# Refining a helical minibinder against a putative antitoxin

The surface this binder starts out covering lies toward the C-terminal end of a putative HTH domain antitoxin from Thermoanaerobacteraceae. It runs from a loop carrying arginine and tyrosine, along a helix with aromatic and acidic side chains, to a leucine-rich tail. The binder, 66 residues long, lays two helices against it.

Target sequence: MTAGVFNMAKVTLELPDEVLPLVAEGQDPVPGLKRRLAVALYAEGALSMGSAALLAGMPYMDFWELVTGLGLGPRYTEQHYKEDVKALKELGLL

Starting binder: SPDFKSAEEMRQAIFELEHVIGNQEALLKELEDEGKEKDKKLIADIKEDIKQLYAELAKIKRMLAQ

Backbone model:
Amino acid sequence: MTAGVFNMAKVTLELPDEVLPLVAEGQDPVPGLKRRLAVALYAEGALSMGSAALLAGMPYMDFWELVTGLGLGPRYTEQHYKEDVKALKELGLL
Amino acid sequence: SPDFKSAEEMRQAIFELEHVIGNQEALLKELEDEGKEKDKKLIADIKEDIKQLYAELAKIKRMLAQ
């Protein structure tokens, strides 16, 4: 289930001429703008990975690869730490 | 006594330890930046674990270098 089916709204942006090519991918700037917005909202914690991927118009794994390449990928949590400590103790490394 | 299988296992252990240490350092930085009182024991535990893991990493690297 795509939990992130969004209600849609329209906004109009005016951007400096020198900025638009930086965000455009091919002829249409909208996908690049959505992707960058999705990354920013994910990085801020405002959207989940799945919702951000949906906003970006990307498959989940492609979005995951994008954000990990930017150093923003899935967080290492306390639960992951506890699991790693348990495994390391079983190996005699802690 | 080094052999191909033993050296490969040591290299794999080094790779995995460096990965785990990196993850624990990232979590530690996040917790320290937030500075919550409830996390003080966890922060101390992570610091001690990282210290011990670096010691283990150094041991394995010395064995591999022989």
């Amino acid at each position: 289930m795509t939990a992130g089916v969004f209600n849609m709204a329209k906004v109009t942006l005016e951007l400096p001429d020198e900025v638009l090519p930086l965000v455009a991918e091919g002829q249409d700037p909208v996908p690049g703008l959505k992707r960058r917005l999705a990354v920013a909202l994910y990085a801020e914690g405002a959207l989940s990975m799945g919702s951000a991927a949906l906003l970006a118009g990307m498959p989940y794994m492609d979005f995951w690869e994008l954000v990990t390449g930017l150093g923003l990928g899935p967080r290492y949590t306390e639960q992951h730490y506890k699991e790693d400590v348990k495994a390391l103790k079983e190996l005699g490394l802690l | 006594s080094p052999d191909f299988k033993s050296a490969e296992e040591m290299r794999q252990a080094i790779f995995e330890l460096e990965h785990v240490i990196g993850n624990q350092e990232a979590l530690l930085k996040e917790l320290e930046d937030e500075g919550k009182e409830k996390d003080k024991k966890l922060i101390a535990d992570i610091k001690e674990d990282i210290k011990q893991l670096y010691a283990e990493l150094a041991k394995i690297k010395r064995m591999l270098a022989q």

All structures here are computed, so read every effect on binding as a prediction drawn from them and not as a measurement. Each mutant is made from the current lead, the best design up to that point, and compared with it.

## The second helix and the target's tail

The first mutant changes the binder's D to T at position 49 and is expected to be a stronger binder. D49 hydrogen bonds to target Y81 and rests against target L94. T49 does the same while also packing against Y81, and the backbone of binder D45 gains a hydrogen bond to that tyrosine. Threonine probably suits the spot because it offers both a hydroxyl and a methyl group, without bringing a charge up to the ring. This mutant becomes the current lead.

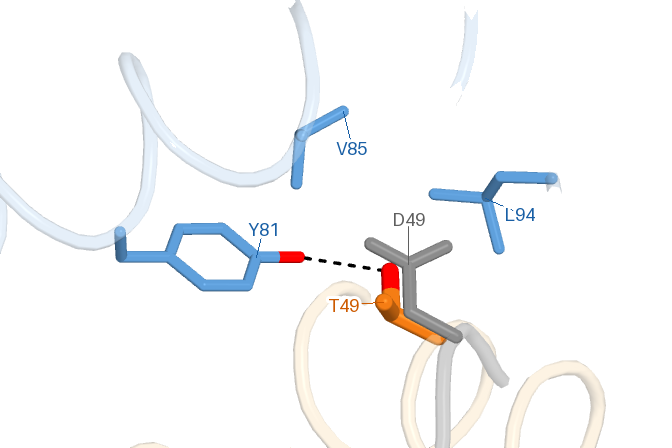
D to T at position 49 beside target Y81, V85 and L94, with the old side chain gray, the new one orange and target residues blue. In every panel, a dashed line is a polar contact in that particular model; a bond that most other predictions lack is treated as absent in the text.

E to K at position 56 leaves predicted affinity about the same. Either side chain lies against target L93, which suggests that the contact uses the hydrocarbon stem and tolerates either charge at the tip. The lead keeps E56.

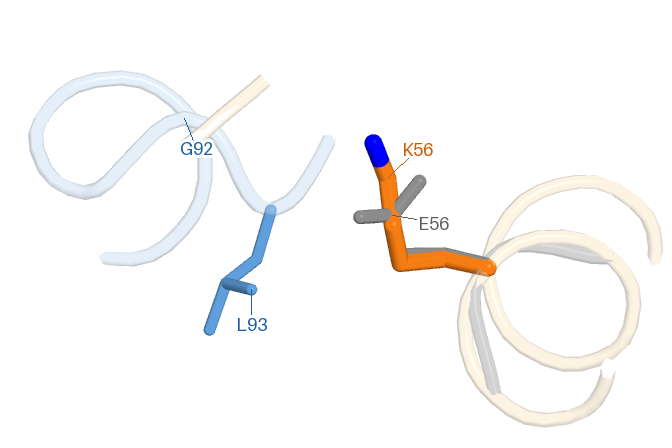
E to K at position 56, near target G92 and L93.

## Around target Y81 and the preceding loop

Combining L to H at position 42 with D to E at position 45 gives a poorer predicted binder. In the lead, binder L42 sits against target E78 and Y81, while binder D45 hydrogen bonds to Y81 through both backbone and side chain. The mutant cannot be placed reliably on the target, so its contacts are unknown and neither substitution can be singled out.

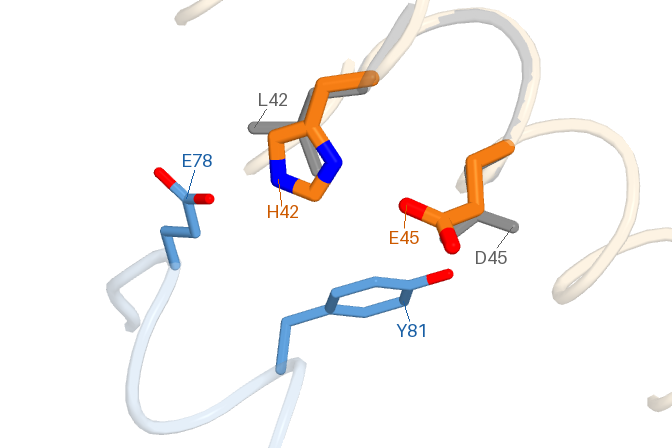
L to H at position 42 and D to E at position 45, overlaid on the lead's pose beside target E78 and Y81.

Q to E at position 24 is expected to reduce affinity. The binder side chain touches target Y76 and Y81 before and after, so the contacts alone do not explain the loss. One possibility is that a new negative charge is unwelcome near target D84.

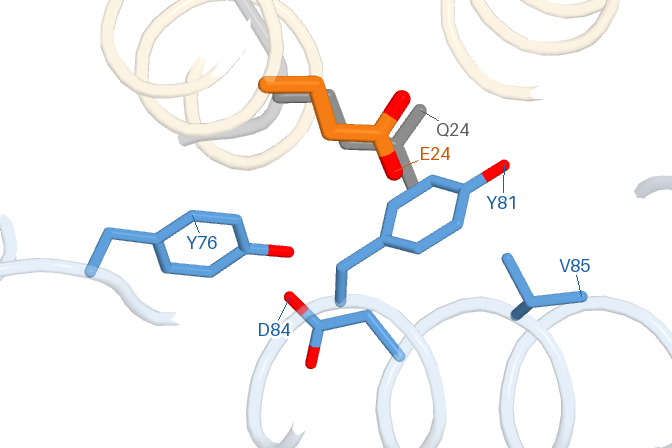
Q to E at position 24, among target Y76, Y81, D84 and V85.

The next mutant pairs E to L at position 30 with D to A at position 45, and is expected to be a weaker binder. Binder E30 forms a salt bridge with target R75, which L30 only grazes. A45 keeps the backbone hydrogen bond to target Y81 but has no side-chain group to supply the other. Either loss could be responsible.

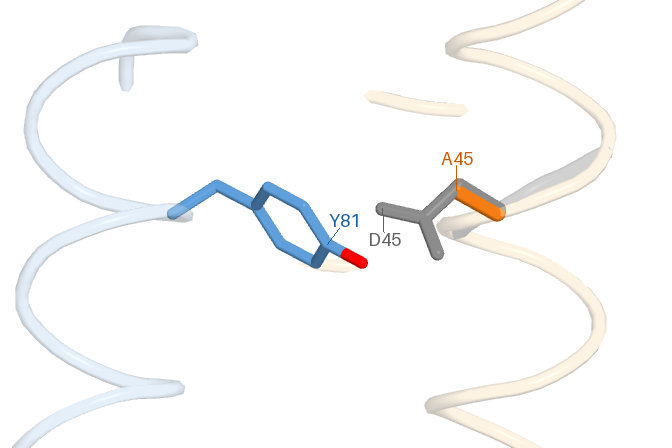
D to A at position 45, next to target Y81.

Changing L to Q at position 27 is expected to hurt badly. Binder L27 nestles against target Y76 and T77, whereas the glutamine mutant has no dependable modeled pose. A polar amide is probably a poor replacement for leucine against this aromatic loop.

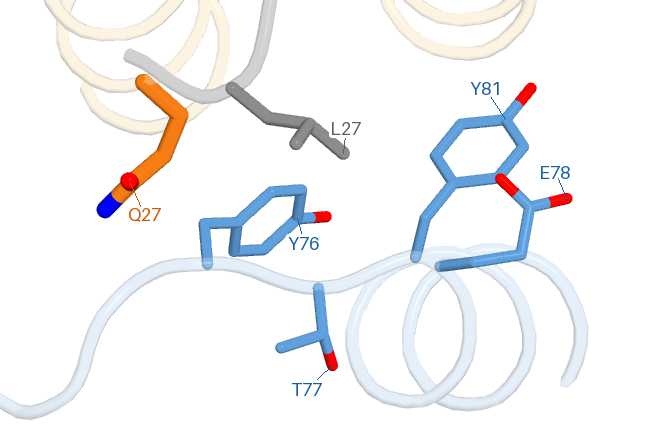
L to Q at position 27, with target Y76, T77, E78 and Y81.

L to M at position 27 also yields a poorer predicted binder, though by a smaller margin. M27 retains target Y76 and T77 and reaches E78, and binder Q24 gains a hydrogen bond to Y76. More contacts evidently need not mean a better design. The site may prefer leucine's branched shape to a longer, more flexible chain.

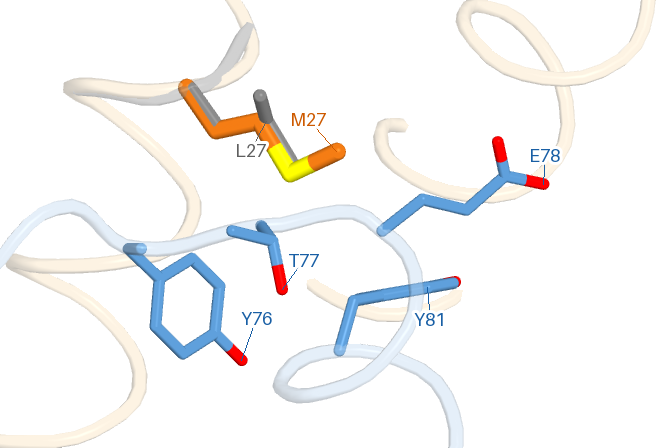
L to M at position 27, with target Y76, T77, E78 and Y81.

With D to F at position 45, the design is expected to be a much weaker binder. Phenylalanine cannot make the aspartate's side-chain hydrogen bond to target Y81, and its bulk may crowd the site, although the modeled complex is too uncertain to show this. Together with the glutamate and alanine mutants, it points to a preference for a short polar residue.

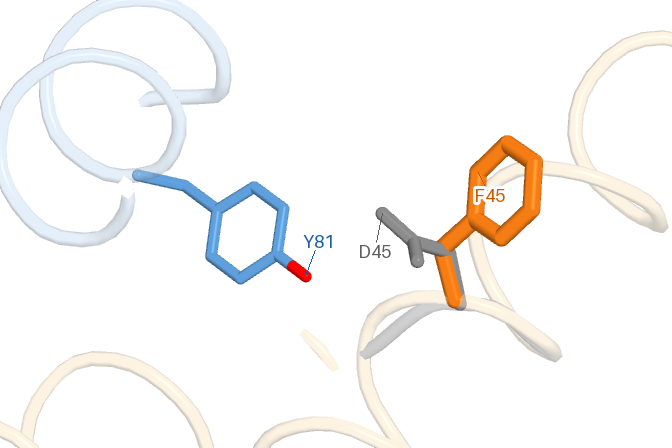
D to F at position 45, overlaid on the lead's pose beside target Y81.

L to Y at position 42 is expected to reduce affinity. Leucine fits against target E78 and Y81, but no trustworthy placement emerges with tyrosine. As with the earlier histidine, a flat ring may fit poorly in a space that suits an aliphatic side chain. The lead still carries only T49 as a change from the start.

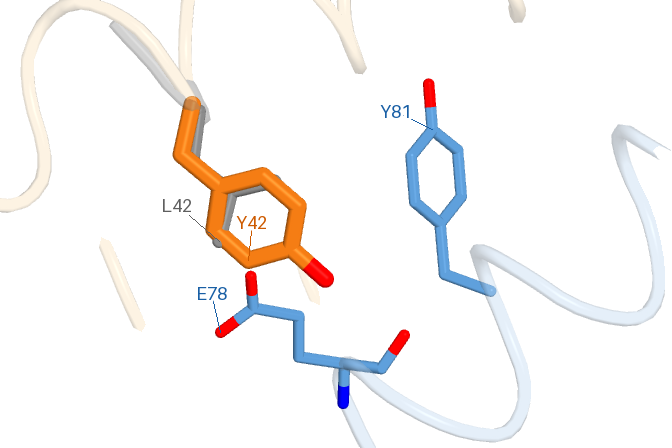
L to Y at position 42, overlaid on the lead's pose beside target E78 and Y81.

## Near the target's C-terminal leucines

Replacing L with Q at position 17 makes a poorer predicted binder. Both residues only brush target L88 and L93, so the contacts offer little explanation. In this setting, glutamine may give up some nonpolar burial without gaining a polar partner.

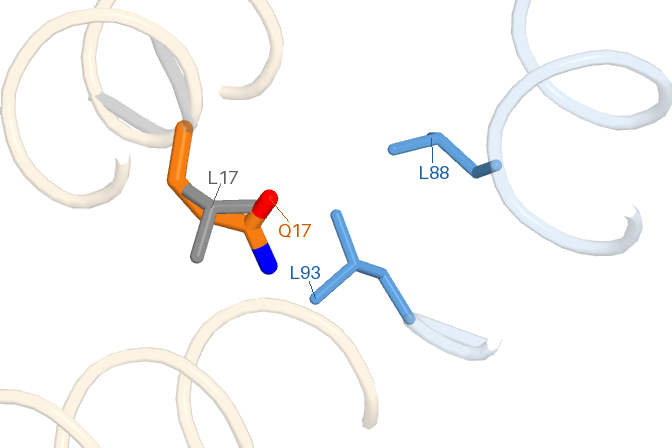
L to Q at position 17, near target L88 and L93.

Q to K at position 52 is expected neither to help nor to hurt. Both side chains lean on target L94, apparently another contact where the stem matters more than the end group. The lead keeps Q52.

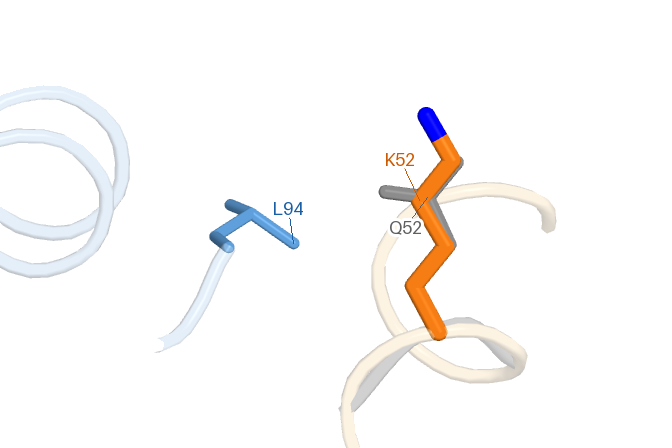
Q to K at position 52, beside target L94.

E to Q at position 16 is expected to enhance affinity. Binder E16 has no consistent contact with the target, but Q16 settles against target Y60 and L88. Nearby, binder F15 gains contact with target Y60 and W64, and binder Q12 hydrogen bonds to the backbone of target M61, although binder T49 loses touch with target L94. Removing the charge plausibly lets the first helix lie closer to a largely nonpolar surface. This mutant, with Q16 and T49, becomes the current lead.

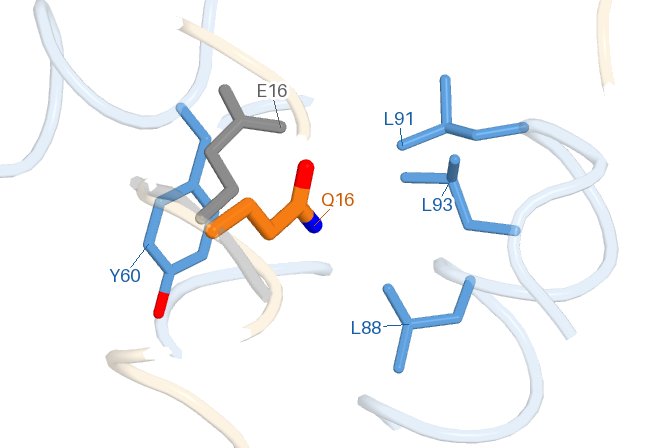
E to Q at position 16, among target Y60, L88, L91 and L93.

## Between target Y60 and the tail

F to H at position 15 together with L to K at position 53 gives a far poorer predicted binder. In the lead, binder F15 lies against target Y60, M61 and W64, and binder L53 against target L88 and L94. The mutant's position on the target is unresolved. Both substitutions make a hydrophobic contact more polar, and their effects cannot be separated.

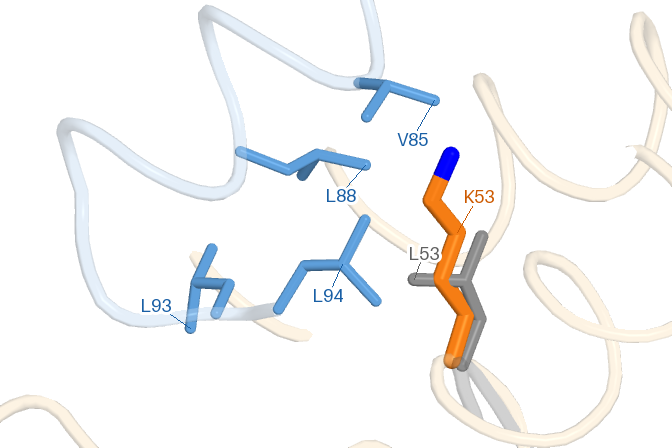
L to K at position 53, overlaid on the lead's pose among target V85, L88, L93 and L94.

## The first helix, from loop to tail

L to V at position 27 is expected to reduce affinity sharply. Where leucine meets target Y76 and T77, valine may be too short to reach, and it is also less favorable in a helix. No reliable pose is available to check this. Since glutamine and methionine lose too, the position appears to need leucine's shape as well as its hydrophobicity.

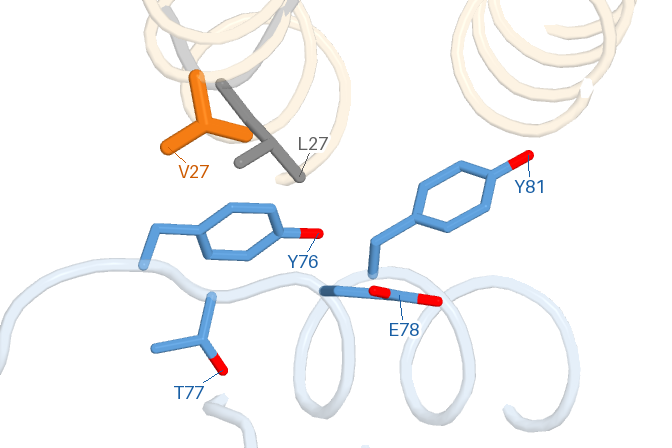
L to V at position 27, overlaid on the lead's pose with target Y76, T77, E78 and Y81.

Made in the lead that now carries Q16, L to Q at position 17 is expected to hurt substantially. Like leucine, Q17 only skims target L88 and L93. Binder T49 regains target L94, but binder Q12 loses its hydrogen bond and packing with target M61, and binder A13 leaves target L93. The cost seems to lie in how the surrounding helix sits.

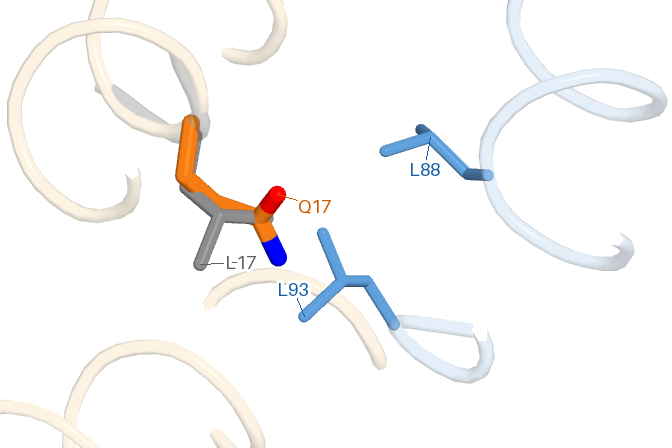
L to Q at position 17 in the Q16 background, near target L88 and L93.

A mutant with A to S at position 13 and Q to E at position 16 is expected to be a far weaker binder. A13 had touched target L93, and Q16 target Y60 and L88, but neither replacement holds a lasting contact. The binder shifts, its P2 leaving target L93 and its Q12 leaving target M61, while its T49 returns to target L94. The result agrees with the earlier preference for glutamine at position 16, though the serine may contribute.

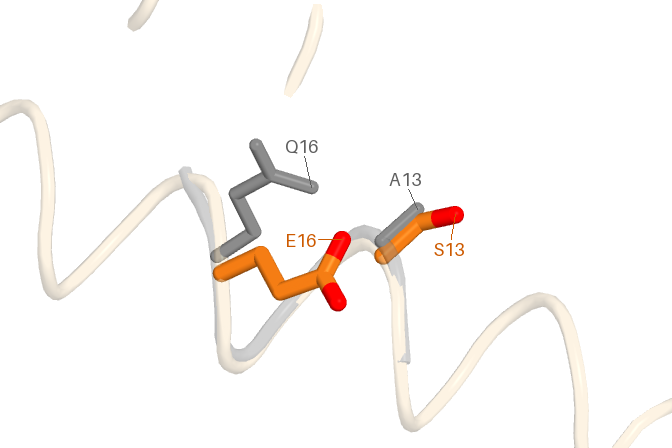
A to S at position 13 and Q to E at position 16, with no target residue close enough to be drawn.

L to Q at position 17 combined with Q to S at position 24 is a better predicted binder. Q17 now packs against target L93 and hydrogen bonds to its backbone. The smaller S24 keeps target Y81 but gives up Y76. Binder V20 moves from target Y60 to L88, binder H19 leaves target W64, and binder D45 loses its backbone hydrogen bond to target Y81.

Q17 alone is expected to hurt in this same lead, so its value depends on the accompanying serine. Perhaps a smaller residue at position 24 lets the helix settle where Q17 can reach the target backbone, but S24 is never tested alone. Both substitutions enter the current lead.

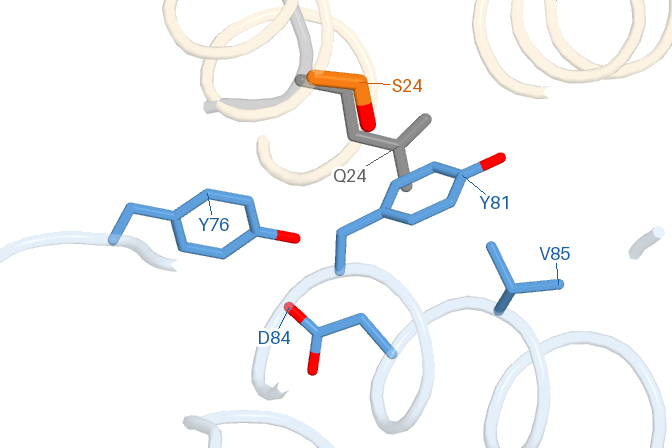
Q to S at position 24, among target Y76, Y81, D84 and V85.

## Away from the contact surface

Y to K at position 54 is expected to reduce affinity. Neither binder residue makes sustained contact with the target, so the interface does not account for the result. An effect on the binder's own fold is possible, and the lead keeps Y54.

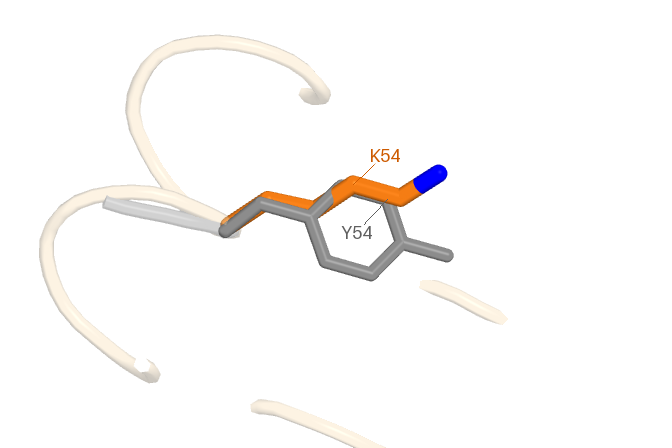
Y to K at position 54, with no target residue close enough to be drawn.

Predicted binding is essentially unchanged by K to E at position 41. Neither side chain engages the target consistently, which may be why the charge reversal is tolerated. The lead keeps K41.

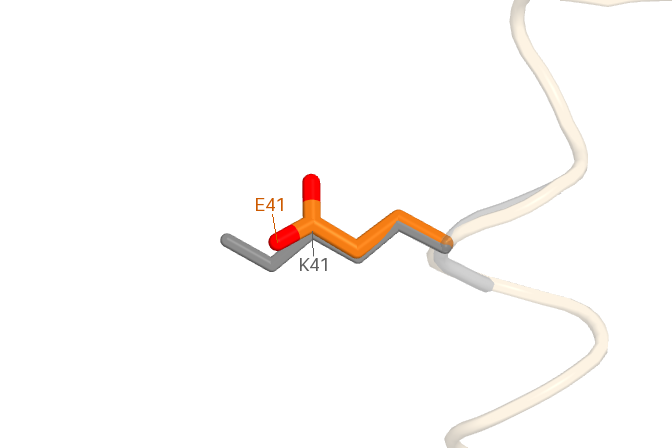
K to E at position 41, with no target residue close enough to be drawn.

## What this target wants from a binder

The best design overall carries Q16, Q17, S24 and T49. It is expected to be a much stronger binder than the starting design, and its interface is modeled with confidence.

Final binder: SPDFKSAEEMRQAIFQQEHVIGNSEALLKELEDEGKEKDKKLIADIKETIKQLYAELAKIKRMLAQ

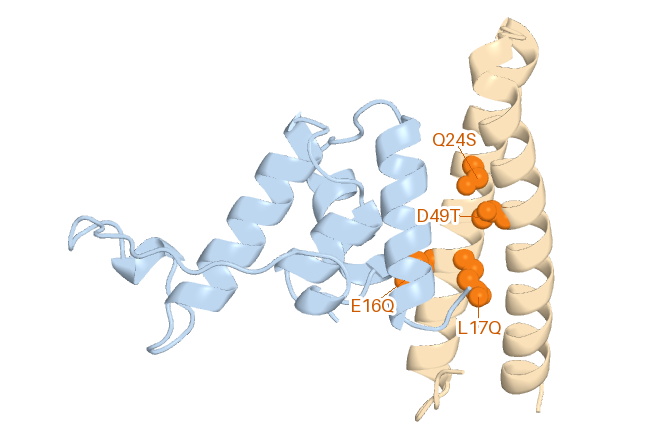
The whole final complex, with the target pale blue, the binder pale orange and side chains that differ from the start as orange spheres.

The predictions favor surrounding target Y81 with both packing and hydrogen bonds. Binder L27, L42 and I46 supply aliphatic surfaces, S24 adds a small contact, and D45 and T49 supply short polar partners. Leucine is preferred to every alternative tried at positions 27 and 42. Binder E30 pairs with target R75, though its contribution is never isolated.

Across target Y60, M61, W64 and the C-terminal leucines, the predictions favor neutral side chains: Q16, and Q17 when accompanied by S24. Binder F15, A13 and L53 provide nonpolar contacts that seem worth keeping, although each is changed only as part of a pair. Positions 41, 52 and 56 tolerate the charge changes tried.

The modeled results argue against acidic residues at binder positions 16, 24 and 49, rings at 42 and 45, and lysine in place of Y54. They also caution against judging a substitution apart from the rest of its helix, since glutamine at position 17 is expected to hurt alone and to help in combination with S24.